# Stepwise replacements in a minibinder against a DUF5666 domain-containing protein

The target was a DUF5666 domain-containing protein from Bacilli.

Target sequence: MATVLGILGFASFAEAGNNFIKYDTTVGKFNGNGYSNTQTKVVDGQKAEMSHTSNGGYNVDVRTDFDITDGDGTTGPWARDVKAGDSRKLTNGHNAGNKVRLHFSNDITTRVDTQAKGSWASN

Starting minibinder: SSEGESDEEIANIIARNILANAIHDGVDVESSDSAFIAYATRTLSRAVPPGVELDFDSDDESDDVVYGGLSPRILRLVYKAAKRLLRAWRRARQ

All structures and binding outcomes below were computed by structure prediction, and none was measured experimentally.

## Trial 1

The binder received aspartate in place of Glu5, serine in place of Ile18, arginine in place of Asn21 and asparagine in place of Asp25. Predicted binding was about level with the parent (the best design so far), which was retained. Asp5 preserved the salt bridge to target Lys29. Arg21 kept the hydrogen bond to target Asn33 and also reached Asn31, Gly32 and Ser105, while Asn25 reduced a salt bridge with target Arg63 to a hydrogen bond. Gains and losses may have offset each other.

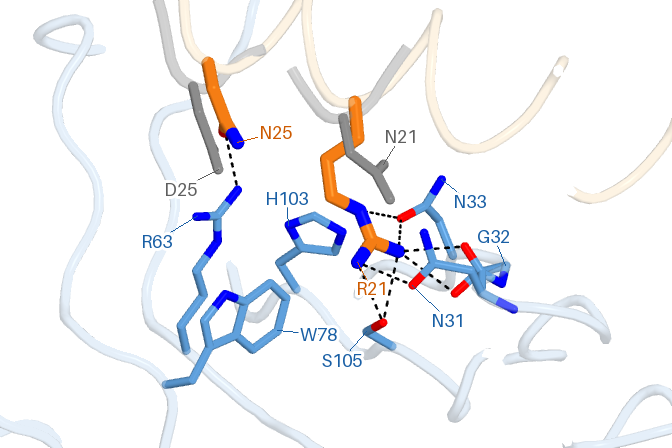
Arginine in place of Asn21 and asparagine in place of Asp25 near target Asn31, Asn33 and Arg63, with old side chains gray, new ones orange and target residues blue. Each close-up shows one of several predicted models, with close polar atoms joined by dashes; the description keeps to bonds found in a majority of the models.

## Trial 2

Phenylalanine in place of Ile10 and lysine in place of Ile14 gave a large predicted loss, and the variant could not be placed reliably. Both isoleucines, in the first helix, had rested against target Phe30, and Ile14 also against Ile108. Extra bulk or a charge on this nonpolar patch may have been responsible.

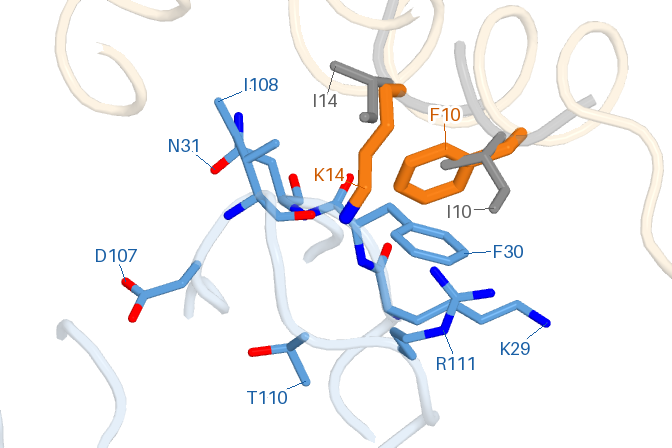
Phenylalanine in place of Ile10 and lysine in place of Ile14, laid onto the parent's pose near target Phe30 and Ile108.

## Trial 3

Glutamate in place of Asp57 left the prediction essentially unchanged and was not kept. This loop position had no stable contact with the target in either form.

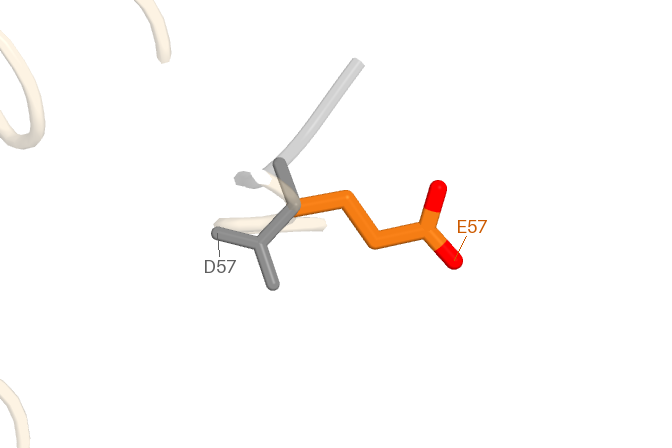
Glutamate in place of Asp57, with no target residue close enough to draw.

## Trial 4

With tryptophan in place of Ile10 and tyrosine in place of Asn17, the design was predicted to bind far worse and had no dependable binding mode. Asn17 had hydrogen-bonded to the backbone of target Lys29 and Phe30 while lying against Asn31. A small amide suits such a close approach, and either large ring could have obstructed it.

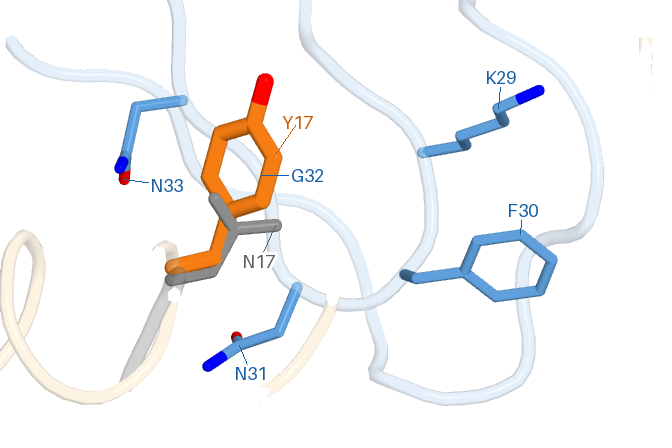
Tyrosine in place of Asn17, laid onto the parent's pose near target Lys29, Phe30 and Asn31.

## Trial 5

Valine in place of Ile10, methionine in place of Asn17, tyrosine in place of Asn21 and phenylalanine in place of Ala47 were strongly disfavored by the calculation. The binder's position became uncertain. The set removed the amides that had bonded to the target backbone and Asn33, and added bulk where Ala47 had met target Ile108. The individual effects could not be separated.

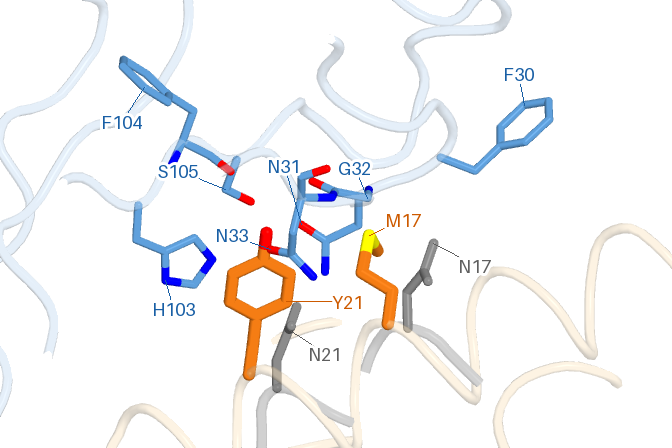
Methionine in place of Asn17 and tyrosine in place of Asn21, laid onto the parent's pose near target Phe30, Asn31 and Asn33.

## Trial 6

Valine in place of Ile13 and glutamate in place of Ile37 produced a large predicted gain, and this variant became the parent. Val13 lay against target Phe30 as isoleucine had, and position 37, in the second helix, formed no lasting target contact. Elsewhere, the backbone of binder Gly69 gained a hydrogen bond to target Arg111 and binder Leu70 settled against target Ile108 and Thr109, while binder Trp89 left Thr109. Better seating of this loop may explain the gain, but neither replacement could be credited alone.

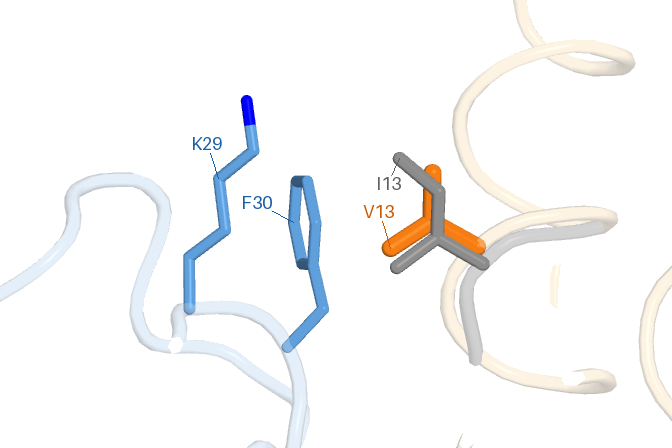
Valine in place of Ile13 beside target Lys29 and Phe30.

## Trial 7

Phenylalanine in place of Ile14 and alanine in place of Leu44 were expected to reduce affinity sharply. Phe14 touched target Ile108 as well as Phe30, but Ala44 lost the leucine's slight contact with Ile108, and binder Leu70 also disengaged from that residue. The ring may have crowded out Leu70, or the alanine may have left a gap.

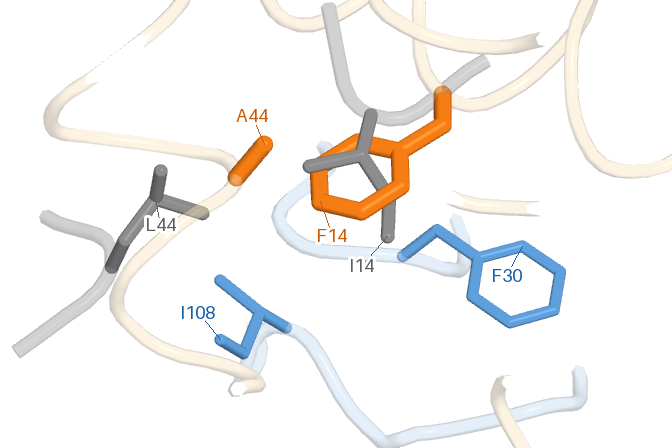
Phenylalanine in place of Ile14 and alanine in place of Leu44 near target Phe30 and Ile108.

## Trial 8

Serine in place of Ala82 made no appreciable difference to predicted binding, so the parent stood. Neither side chain at this third-helix position engaged the target consistently.

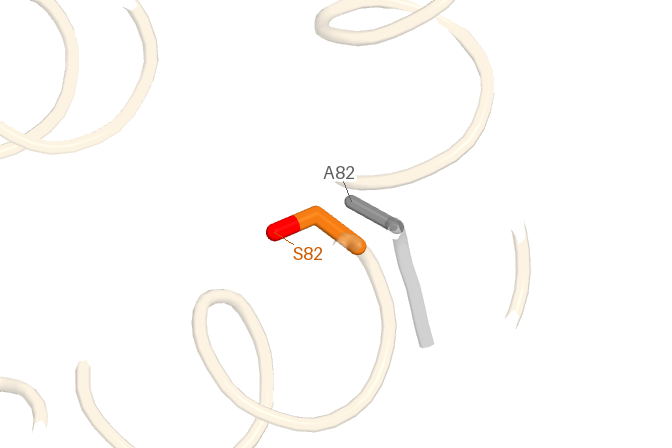
Serine in place of Ala82, with no target residue within drawing range.

## Trial 9

A variant with leucine in place of Glu5, glutamate in place of Ala20, valine in place of Pro72 and arginine in place of Ala88 was superior by the score and was carried forward. Leu5 gave up the salt bridge to target Lys29 and only grazed Lys29 and Phe30, while binder Ser2 came to rest against Phe30. The other replaced positions had no persistent target contacts. The N-terminal loop may have found a better position, although the responsible replacement was not isolated.

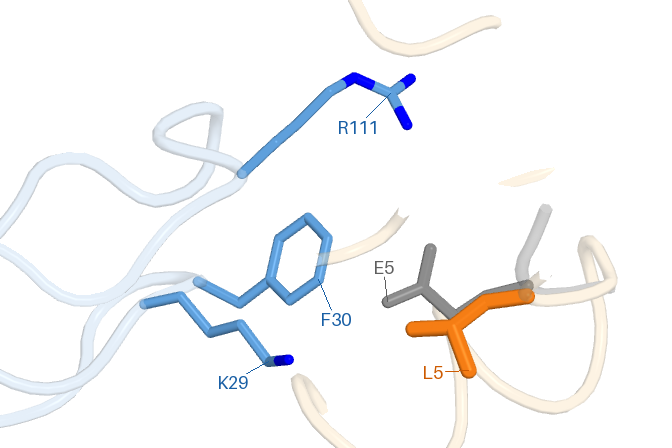
Leucine in place of Glu5 near target Lys29, Phe30 and Arg111.

## Trial 10

Phenylalanine in place of Ile10, threonine in place of Ile14, lysine in place of Asp25 and glutamine in place of Ala47 caused a large predicted loss, leaving the binding geometry uncertain. The set altered the nonpolar side chains facing target Phe30 and Ile108 and put a positive charge where Asp25 had paired with target Arg63. Poorer packing and charge repulsion were both plausible causes.

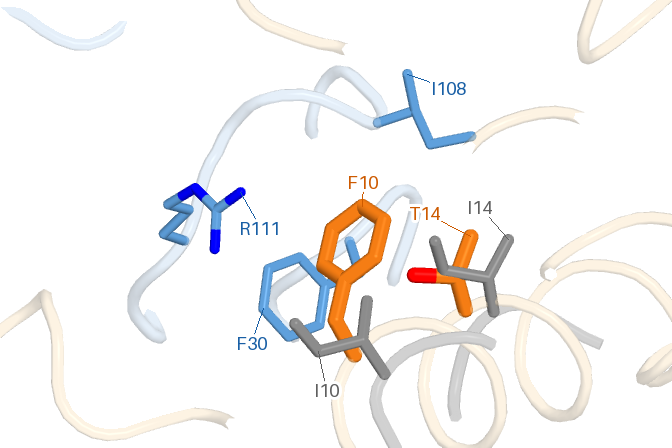
Phenylalanine in place of Ile10 and threonine in place of Ile14 near target Phe30 and Ile108.

## Trial 11

Alanine in place of Val78 was expected to enhance affinity and was adopted. This third-helix position had no regular contact with the target before or after, although binder Ser2 gained a hydrogen bond to the backbone of target Arg111. The effect was presumably indirect, and the contacts did not reveal how it arose.

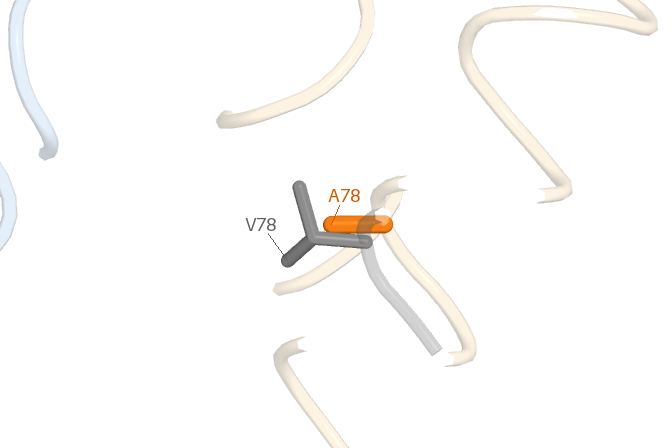
Alanine in place of Val78, with no target residue near enough to show.

## Trial 12

Isoleucine in place of Leu54 was neutral in the calculation and was not retained. The exchange conserved size and hydrophobicity at a loop position lacking any sustained target contact.

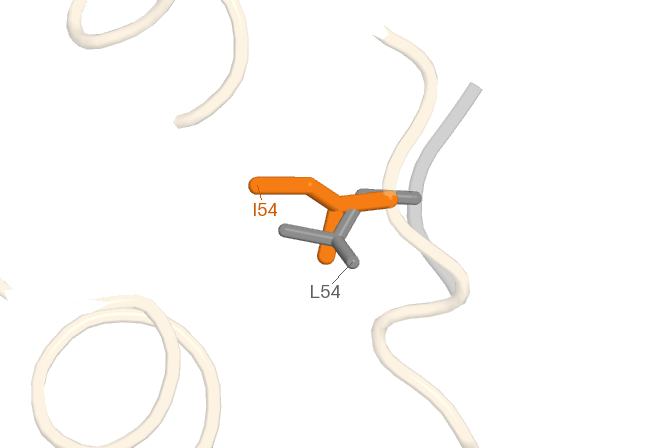
Isoleucine in place of Leu54, with no target residue close enough to appear.

## Trial 13

Glutamate in place of Asn21 was predicted to bind far worse than the parent. Asn21 had hydrogen-bonded to target Asn33 and the backbone of Asn31, whereas Glu21 bonded only to Asn31. A carboxylate cannot donate hydrogen bonds and is costly to desolvate, which may explain why it fared poorly where arginine, a flexible donor, had been tolerated in trial 1.

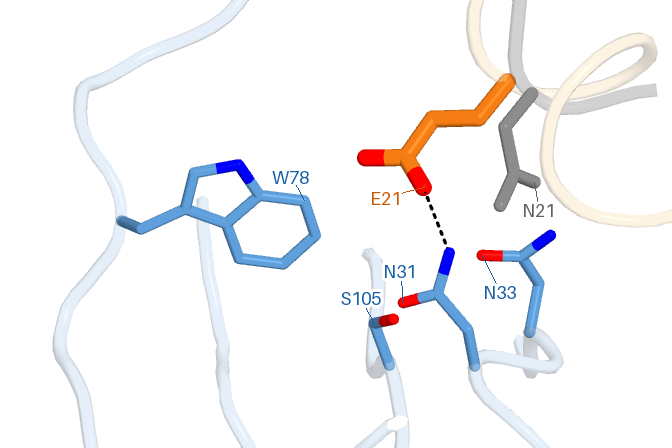
Glutamate in place of Asn21 near target Asn31, Asn33, Trp78 and Ser105.

## Trial 14

The combination of aspartate in place of Leu5, valine in place of Ile10, aspartate in place of Val13 and histidine in place of Asn17 was inferior by the score. Asp5 restored the salt bridge to target Lys29, and His17 preserved the bonds to the target backbone. Val10 and Asp13 still touched target Phe30, but binder Ser2 lost its hold on Phe30 and the Arg111 backbone. That release, or a carboxylate against the aromatic ring, may have outweighed the salt bridge.

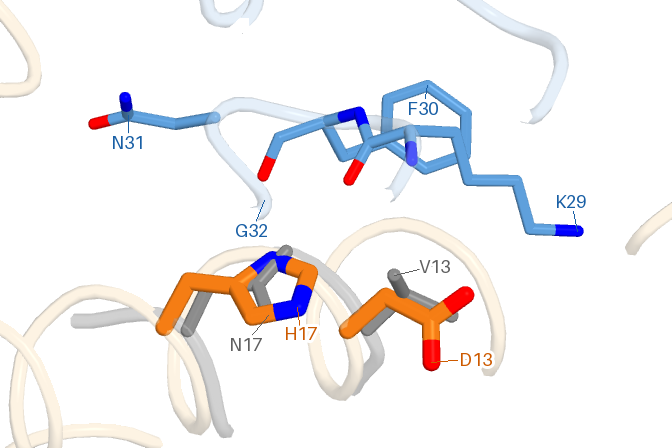
Histidine in place of Asn17 and aspartate in place of Val13 near target Lys29, Phe30 and Asn31.

## Trial 15

Methionine in place of Ser2 and tryptophan in place of Asn17 were heavily disfavored by the calculation, which found no trustworthy arrangement of the complex. Ser2 had lain against target Phe30 and Arg111 and hydrogen-bonded to the latter, while Asn17 had bonded to the backbone of target Lys29 and Phe30. Both small polar side chains were probably hard to substitute with bulky, largely nonpolar ones.

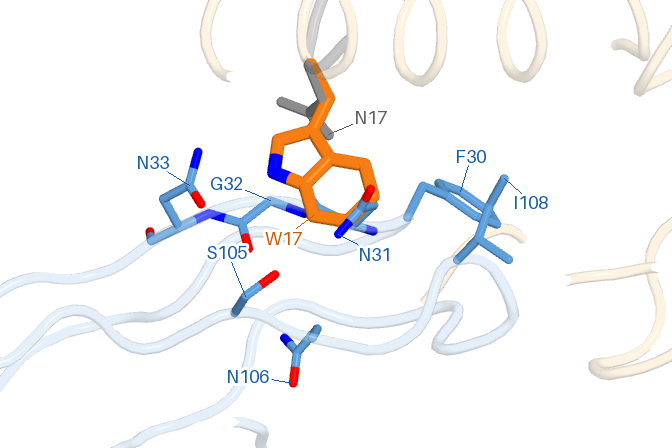
Tryptophan in place of Asn17, laid onto the parent's pose near target Phe30, Asn31 and Gly32.

## Trial 16

Threonine in place of Arg46 gave no clear predicted change, and the parent was kept. The replacement removed a positive charge near target Arg80 and left only a glancing contact with target Ile108, suggesting that the repulsion had cost little.

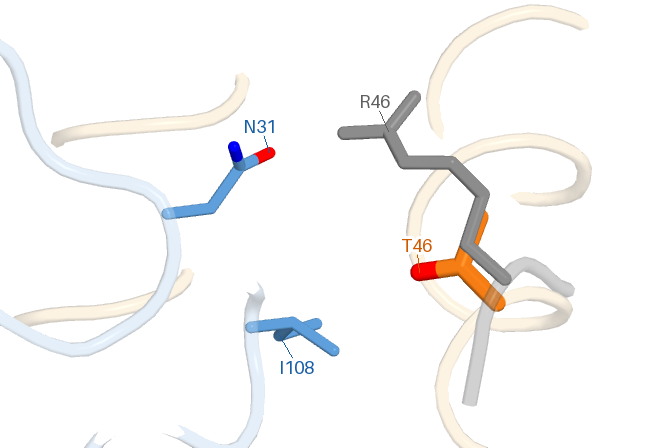
Threonine in place of Arg46 near target Asn31 and Ile108.

## The final design and the target's preferences

The best design came from trial 11 and carried Leu5, Val13, Glu20, Glu37, Val72, Ala78 and Arg88 as replacements. It was predicted to bind far better than the starting design, with a confidently modelled interface.

Final minibinder: SSEGLSDEEIANVIARNILENAIHDGVDVESSDSAFEAYATRTLSRAVPPGVELDFDSDDESDDVVYGGLSVRILRLAYKAAKRLLRRWRRARQ

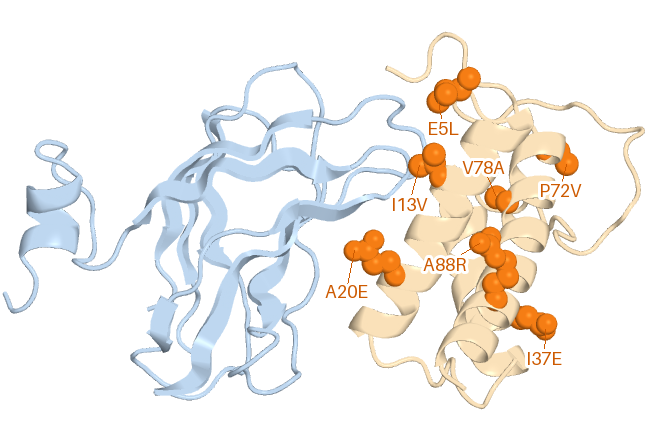
The final complex, with the target pale blue, the binder pale orange and side chains that differ from the start as orange spheres.

The predictions favored medium-sized aliphatic side chains around target Phe30 and Ile108, supplied by binder Ile10, Val13, Ile14 and Leu70. Beside this patch they favored small hydrogen-bonding residues: binder Asn17 against the backbone of target Lys29 and Phe30, and binder Asn21 against target Asn31 and Asn33. Binder His24 bonded to target Asp65 and lay against Phe66 but was never varied, and binder Asp25 paired with target Arg63. The gains coincided with binder Ser2 and the Gly69 backbone engaging target Arg111, whereas a salt bridge to target Lys29 appeared dispensable.

The clearest replacement to avoid was glutamate at binder position 21. The predictions also disfavored variants with aromatic rings at binder positions 10 or 14, polar or charged side chains at 13 or 14, or larger residues at 17, although each of these was tested only alongside other replacements.